# Side-chain swaps in a nanobody against a sugar phosphotransferase EIIA protein

The site posed a problem of mixed chemistry. Aliphatic and aromatic side chains lay among hydroxyl groups and charges, spread over helices and loops, so a binder had to cover nonpolar surface without stranding polar groups away from water. The target was the EIIA 2 component of a phosphoenolpyruvate-dependent sugar phosphotransferase system from Selenomonas.

Target sequence: MFHENQIVFLEDSFSSKNEVIHHLTHRENSAVRDADQYERDVLEREASFATYTIDGVAMPHAKSEGVSTPFVAFARLKTPVRWGTEEGEDARMVFLIGVPKVGSTADNNLHLKILAALSKKLIHDEFRAQLSTANSTKDIYALLQEIEGAF

Starting nanobody (VHH): QVQLVESGGGLVQAGDSLTLSCAASGRTESILATGWFRQHPGKEREFVASITSSGDRTYYADSVKGRFTISRDDVKNMVYLQMNSLKPEDTAVYYCAASQIAMLTRDEEAYDYWGQGTQVTVSS

In silico complex, binder last:
């Protein structure tokens, strides 16, 4: 579910969360067979209610026909981007989540299980601090593997 | 694991105010967001409002925005729904629900724990 090549440190200045979502959904990813469809589905979900969670973290996500296997991508932004509707709701860490649309009843709720597993770790200040201060994608990958054991 | 108990429902006149309470017990540290839903007679349950466990973010259905306020008391593990300017259309069974996901949403599937509900009746 987690792969080191789906971890990125972005130095770019993005003007909106939609630009970040566009960038992340179109990065090379073997789990995504139709990046345009996946982007549309993520933007549709984001428009319903912003996925800003806590303390600089956002979790844009979708069930999409453009996704062939479940994945979680991580980006750390050099420049925070407004993700919520209120002042101070800026994201610096973004978890992009994708799951296939077709599956069993258990697969139908996989995105909720992923969101809950991420949330369970992200509520801890120490864990967020480790993600925000890590110096390499390898170090981020090791931290994210602690979450994968919860699936 | 988590038990939710609503209270504060009753019969009121149109224009009145009423406060609902939701008491959480058990493994409450796993609750990251709490919401209120309501079910009108013969209808499907609908979203009313939600609040993060930190209390810093709230989200309201358009039909109650400006009239209802959700709030919480961390010490008491209580979530409140202050309902002002009540209308007959607000008559429903109100349910408290809790989620292990750290974002606000109107989707019922995201809420793992549910109370039994409390009746609010608003007469004209």
């Amino acid at each position: 579910m987690f792969h080191e090549n789906q971890i990125v440190f972005l130095e770019d200045s993005f003007s909106s969360k939609n630009e970040v979502i566009h960038h992340l959904t179109h990065r090379e990813n073997s789990a995504v067979r139709d990046a345009d469809q996946y982007e549309r589905d993520v933007l549709e979900r984001e428009a319903s209610f912003a996925t800003y969670t806590i303390d600089g973290v956002a979790m844009p996500h979708a069930k999409s026909e453009g996704v062939s296997t479940p994945f979680v991508a991580f980006a750390r932004l050099k420049t925070p981007v407004r993700w919520g509707t209120e002042e101070g709701e800026d994201a610096r860490m973004v978890f992009l989540i994708g799951v296939p649309k077709v599956g069993s009843t258990a697969d139908n709720n996989l995105h909720l299980k992923i969101l809950a597993a991420l949330s369970k770790k992200l509520i801890h200040d120490e864990f967020r601090a480790q993600l925000s201060t890590a110096n390499s994608t390898k170090d981020i990958y090791a931290l994210l593997q602690e979450i994968e054991g919860a699936f | 694991q988590v038990q939710l108990v609503e209270s504060g429902g009753g019969l009121v006149q149109a224009g009145d105010s009423l406060t609902l309470s939701c008491a959480a017990s058990g493994r409450t540290e796993s609750i990251l967001a709490t919401g209120w839903f309501r079910q009108h007679p013969g209808k499907e349950r609908e979203f009313v409002a939600s609040i993060t466990s930190s209390g810093d973010r709230t989200y309201y259905a358009d039909s109650v925005k400006g009239r209802f306020t959700i709030s919480r008391d961390d010490v008491k593990n209580m979530v409140y729904l202050q309902m002002n300017s009540l209308k007959p259309e607000d008559t429903a069974v109100y349910y408290c629900a809790a989620s292990q996901i750290a974002m606000l949403t109107r989707d019922e599937e995201a809420y793992d724990y549910w109370g039994q509900g409390t009746q609010v009746t608003v007469s004209s």

Residues were numbered sequentially along each chain, with no antibody scheme applied. Every structure and outcome here came from computational prediction, and no affinity was measured. Each design was built on the best one so far, called the template.

## Design 1: A102Q

Binder A102, in CDR3, hydrogen-bonded through its backbone to target S119. The prediction was that A102Q, if tested, should come out level with the template.

Glutamine kept that bond, added a backbone bond to target T53 and leaned on target I123, while binder M103 lost its contact with T53. The gains and the loss may have cancelled, and alanine stayed.

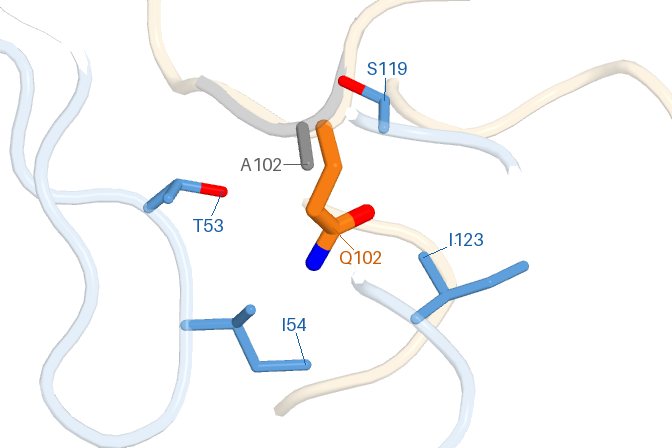
A102Q, with the old side chain in gray, the new one in orange and target T53, I54, S119 and I123 in blue. Dashes in these pictures mark polar contacts in a single prediction; the text counts only contacts that most of the models share.

## Design 2: R106P

Binder R106, in CDR3, had no lasting contact with the target. In the presence of R106P, predicted binding appeared enhanced, and this design became the template.

Proline settled against target F49, although binder M103 lost target H61. The proline ring probably offered the aromatic side chain a compact nonpolar partner, and its restricted backbone may also have steadied the loop.

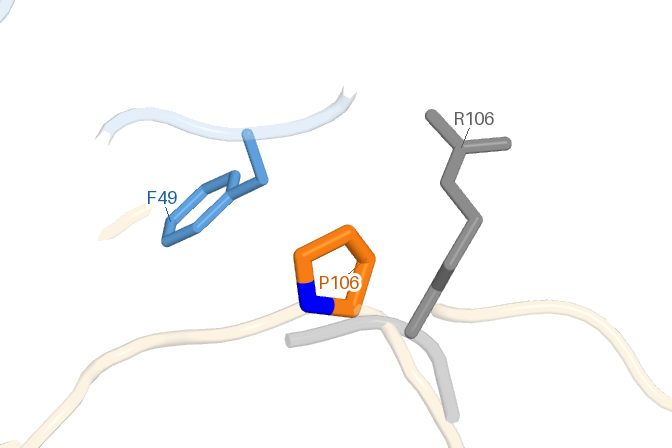
R106P with target F49.

## Design 3: S54A

Binder S54, in CDR2, had no regular partner on the target. The S54A variant was predicted to engage the target about as strongly as the template did.

Alanine found no partner either, which suggested that the hydroxyl contributed little in this template. Serine was retained.

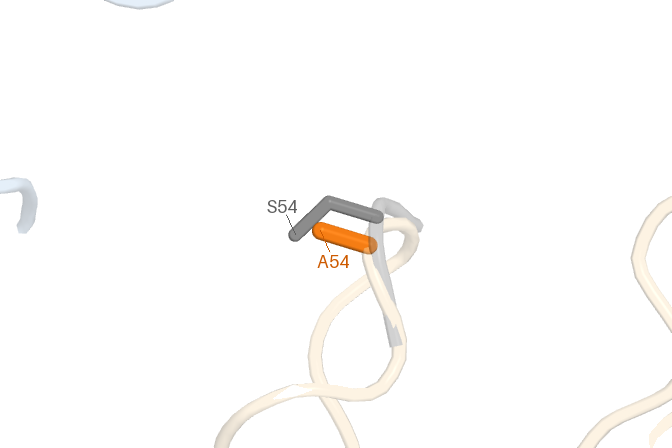
S54A, with no target residue near enough to be drawn.

## Design 4: Y59F

Binder Y59, in CDR2, rested against target F49. With Y59F made, recognition of the target was expected to continue essentially unaltered.

Phenylalanine held the same contact, and binder M103 regained target H61. The tyrosine hydroxyl seemed unnecessary for this nonpolar pairing. The swap was not carried forward.

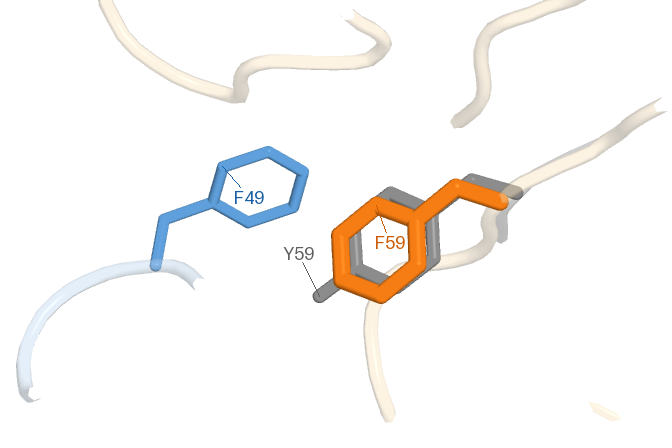
Y59F with target F49.

## Design 5: A102L

In the current template, binder A102 touched target I54 as well as bonding through its backbone to target S119. The calculation placed A102L about even with the template.

Leucine preserved both interactions and spread onto target S119, L122 and I123, while binder M103 picked up target M59 and H61. The contacts did not explain why this extra packing brought no gain. The template stood.

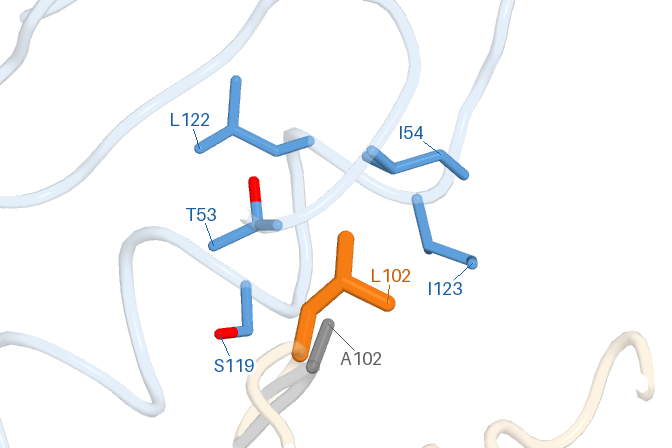
A102L among target T53, I54, S119, L122 and I123.

## Design 6: A102G

This swap removed the methyl group of binder A102, the residue lying against target I54 and bonded to target S119. With glycine present, modelled binding appeared greatly diminished.

The backbone bond survived and binder M103 reached target L115, but the I54 contact vanished. Glutamine had been tolerated without that contact, so a likelier cause was the flexibility of glycine, which makes a loop costlier to hold in one shape. Alanine was kept.

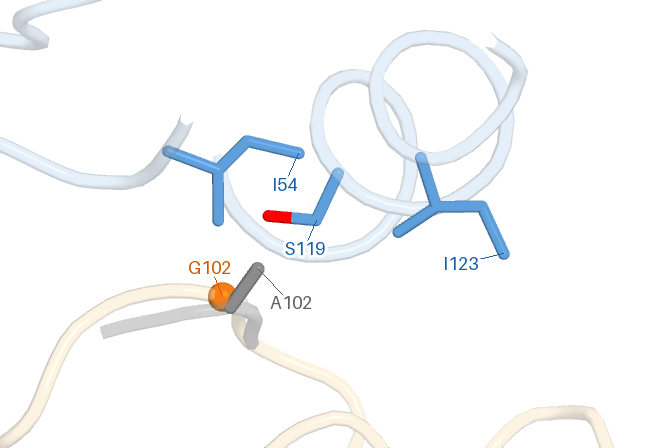
A102G with target I54, S119 and I123.

## Design 7: Y59L

The ring of binder Y59, which met target F49, was exchanged for a branched aliphatic side chain. In the model, the Y59L variant engaged the target about as strongly as the template.

Leucine also reached F49, and binder M103 recovered target H61. Taken with Y59F, this implied that nonpolar bulk sufficed here, aromatic or otherwise. Tyrosine remained.

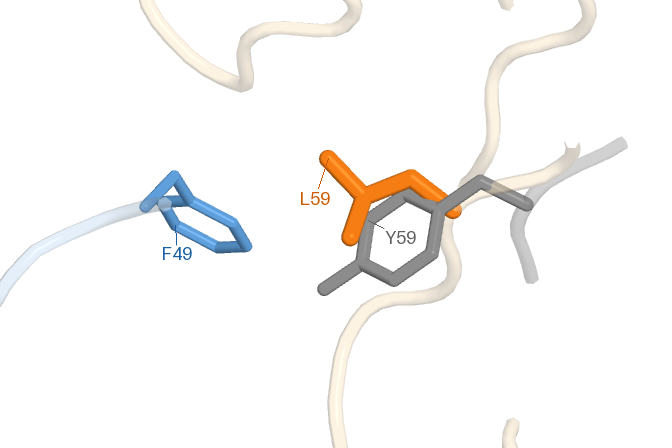
Y59L with target F49.

## Design 8: I101A

Binder I101, in CDR3, lay across the helical target residues L112, L115 and A116. With I101A made, recognition was predicted to deteriorate sharply.

Alanine reached only L115, and new contacts from binder M103 to target H61 and L115 did not compensate. The branched isoleucine probably buried a hydrophobic stretch of helix that a methyl group could not cover. The swap was discarded.

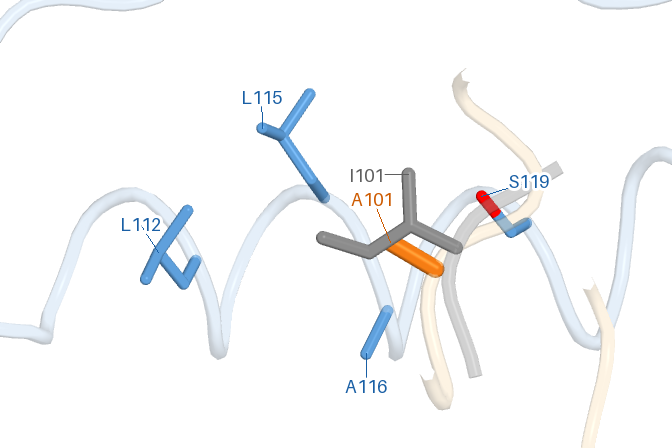
I101A facing target L112, L115, A116 and S119.

## Design 9: A102N

A small amide replaced binder A102, with its contact to target I54 and backbone bond to target S119. If tested, A102N was expected to finish level with the template.

Asparagine maintained the bond and traded I54 for target I123. The position seemed to accept polar and nonpolar residues alike, provided there was a side chain. The template did not change.

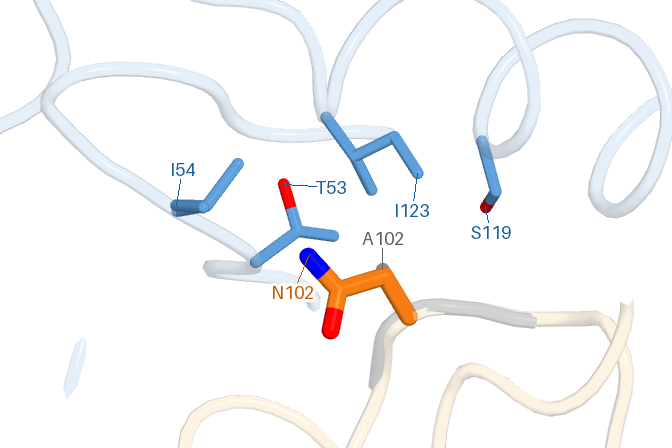
A102N among target T53, I54, S119 and I123.

## Design 10: G55D

Binder G55, in CDR2, made no persistent target contact. In the presence of G55D, computed binding appeared stronger, and the swap joined R106P in the template.

The aspartate only grazed target I54. Elsewhere, binder M103 gained target M59, and binder L104 replaced binder T105 against target F49. These contacts gave no clear explanation, particularly as the target's own D55 lay nearby with the same charge. An indirect effect on how the loops sat was possible.

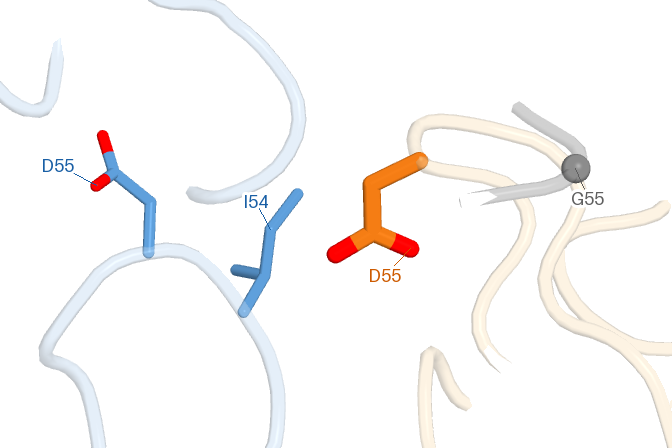
Binder G55D near target I54 and D55, with the old binder laid onto the new pose.

## Design 11: A102L on the G55D template

In the updated template, binder A102 showed only its backbone bond to target S119. The A102L variant was computed to engage the target about as strongly as this template did.

Leucine retained the bond and pressed against target I54, S119 and I123. Binder T105 returned to target F49, while binder M103 left target T53. Added hydrophobic bulk at 102 again seemed insufficient for a gain, and it was not adopted.

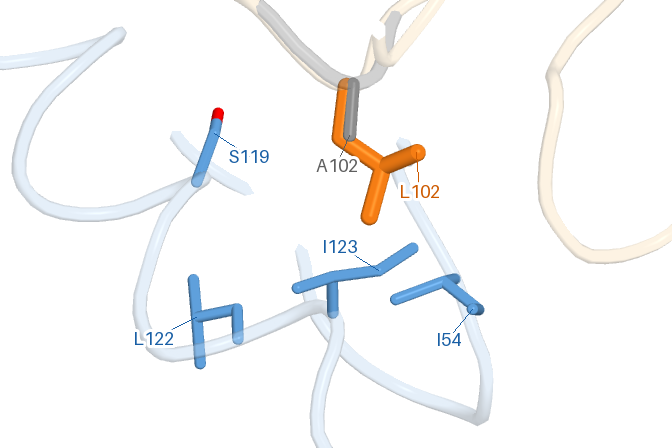
A102L with target I54, S119, L122 and I123.

## Design 12: D55N

Binder D55, which brushed target I54, was changed to its neutral amide counterpart. With D55N made, recognition was expected to deteriorate.

Asparagine skimmed target T53 and I54. Binder R57 shifted its hydrogen bond from the backbone of target T53 to that of Y52, and binder E109 lost target L112. Because the two side chains are similar in shape, the carboxylate may have mattered by positioning neighbours such as R57. Aspartate stayed.

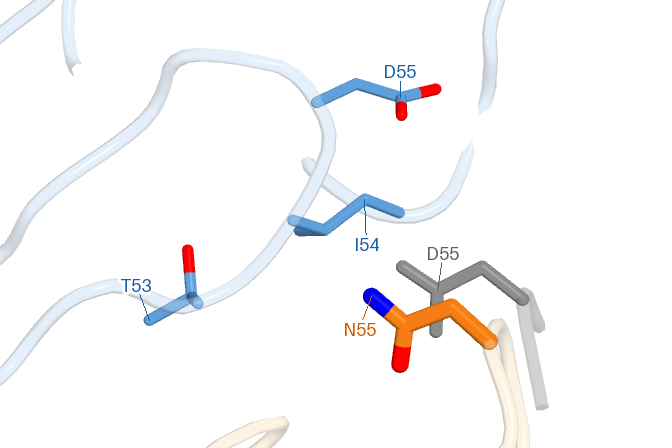
Binder D55N near target T53, I54 and D55.

## Design 13: R57M and A102H

Binder R57, in CDR2, lay on target Y52, hydrogen-bonded to the backbone of target T53 and formed a salt bridge with target E89. Binder A102 had its backbone bond to target S119. The prediction put R57M with A102H ahead of the template, and both were carried forward.

Methionine kept only the Y52 contact. Histidine made backbone bonds to T53 and S119, formed further hydrogen bonds with the backbone and side chain of T53, and fitted against target I54 and I123. Binder S54 also reached I123, while binder M103 lost T53.

An imidazole can pack and hydrogen-bond at once, which plausibly suited this mixed surface and replaced the link that arginine had made to T53. Neither swap was tried alone, so the gain belonged to the pair.

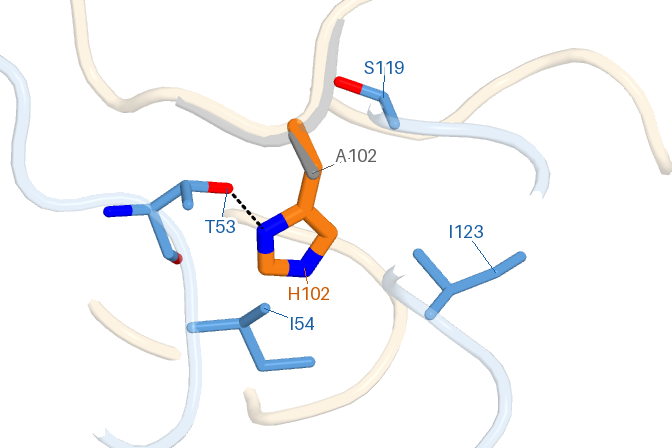
A102H among target T53, I54, S119 and I123.

## Design 14: D55H and T105Y

Binder D55 made glancing contact with target T53 and I54, as did binder T105, in CDR3, with target R45 and F49. With D55H and T105Y present, predicted binding appeared diminished.

Binder H55 lay against target I54 and D55, hydrogen-bonding to the latter. Binder Y105 bonded to target H61 and touched target L112. Binder M57 gained target T53, and binder S54 lost target I123. The richer contacts did not account for the decline, which might have reflected the lost carboxylate or the cost of accommodating larger rings. Neither swap was kept.

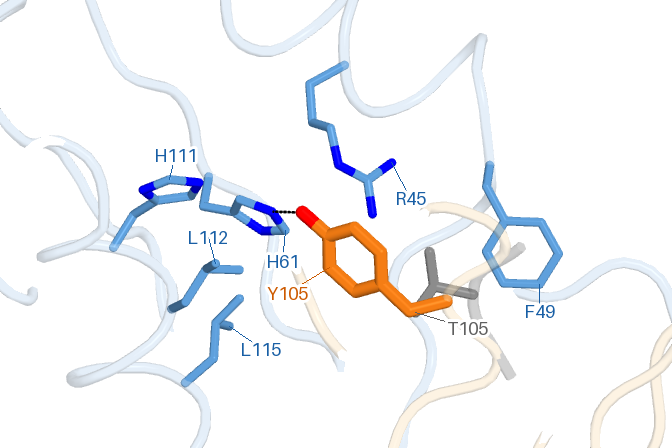
T105Y among target R45, F49, H61, H111, L112 and L115.

## Design 15: D55N and L104G

Binder D55 sat at the fringe of target T53 and I54, and binder L104, in CDR3, rested on target F49. The variant carrying D55N and L104G was predicted to engage the target about as strongly as the template.

Asparagine hydrogen-bonded to the T53 backbone, and the glycine backbone bonded to target R45. Binder L32, F47 and M103 gained target K120, F49 and H61, respectively, while binder S54 lost target I123. Since D55N alone had been unfavorable earlier, either L104G offset it or the aspartate mattered less once binder R57 was gone. The template was retained.

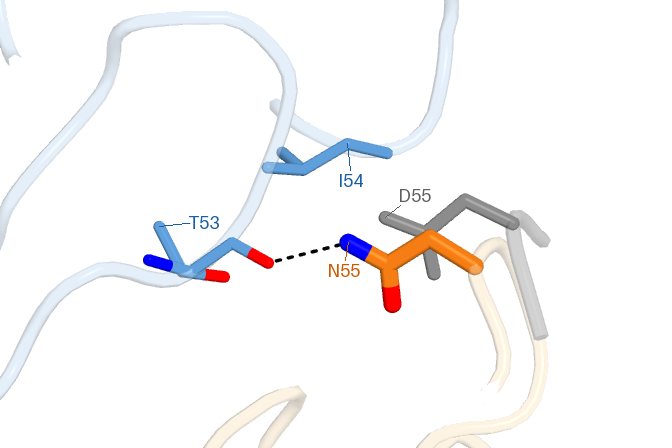
Binder D55N with target T53 and I54.

## Design 16: M57F

Binder M57 lay against target Y52. With M57F made, recognition of the target was predicted to deteriorate.

Phenylalanine touched the same residue, so the contacts left the result unexplained. A rigid ring may have fitted beside Y52 less comfortably than the flexible chains of methionine and arginine. Methionine stayed.

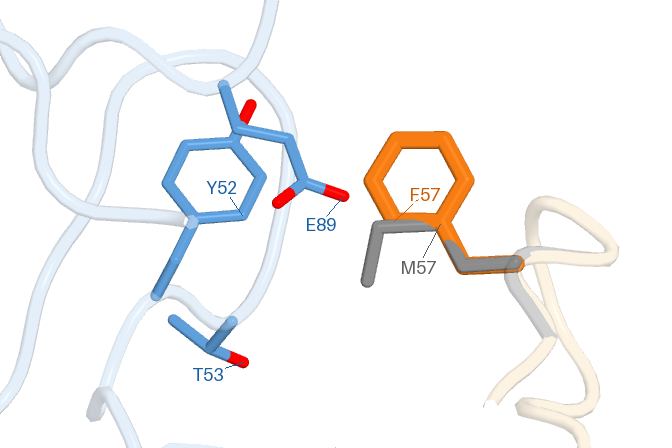
M57F near target Y52, T53 and E89.

## The design carrying G55D, R57M, A102H and R106P

Design 13 was the best overall. It was predicted to be far better than the starting nanobody, and its interface was modelled with confidence.

Final sequence: QVQLVESGGGLVQAGDSLTLSCAASGRTESILATGWFRQHPGKEREFVASITSSDDMTYYADSVKGRFTISRDDVKNMVYLQMNSLKPEDTAVYYCAASQIHMLTPDEEAYDYWGQGTQVTVSS

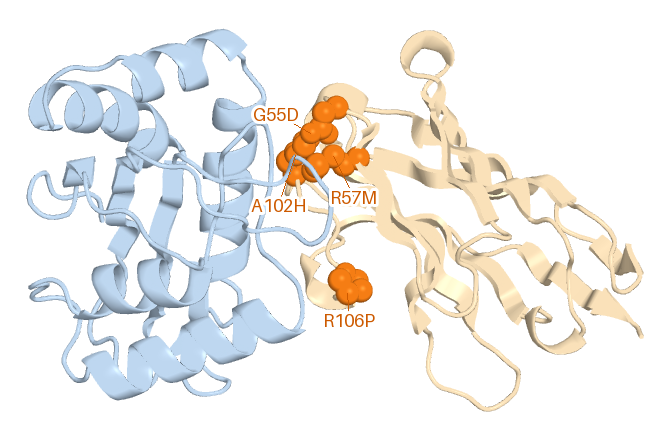
The whole final complex, with the target in pale blue, the binder in pale orange and the side chains that differ from the start as orange spheres.

## What this target wanted from a binder

The predictions favored a largely nonpolar interface led by CDR3. Binder I101 covered target L112, L115 and A116 and appeared to need its hydrophobic bulk. Binder Y59, L104 and P106 surrounded target F49, with proline preferred to arginine at 106 and tyrosine, phenylalanine or leucine serving similarly at 59. Binder L32, S54, M103 and E109 supplied further packing, though its importance was not established.

Binder position 102 needed a side chain, and every variant there kept the backbone bond to target S119. The favored combination was histidine at 102, bonding to target T53, with flexible methionine at 57 against target Y52, even at the cost of the salt bridge to target E89. At binder position 55, single swaps favored aspartate over glycine and asparagine while R57 was present.

The predictions argued most strongly against alanine at binder position 101 and glycine at 102, and also against phenylalanine at 57 and the pairing of D55H with T105Y. They gave little support to adding bulk merely to touch more of the target.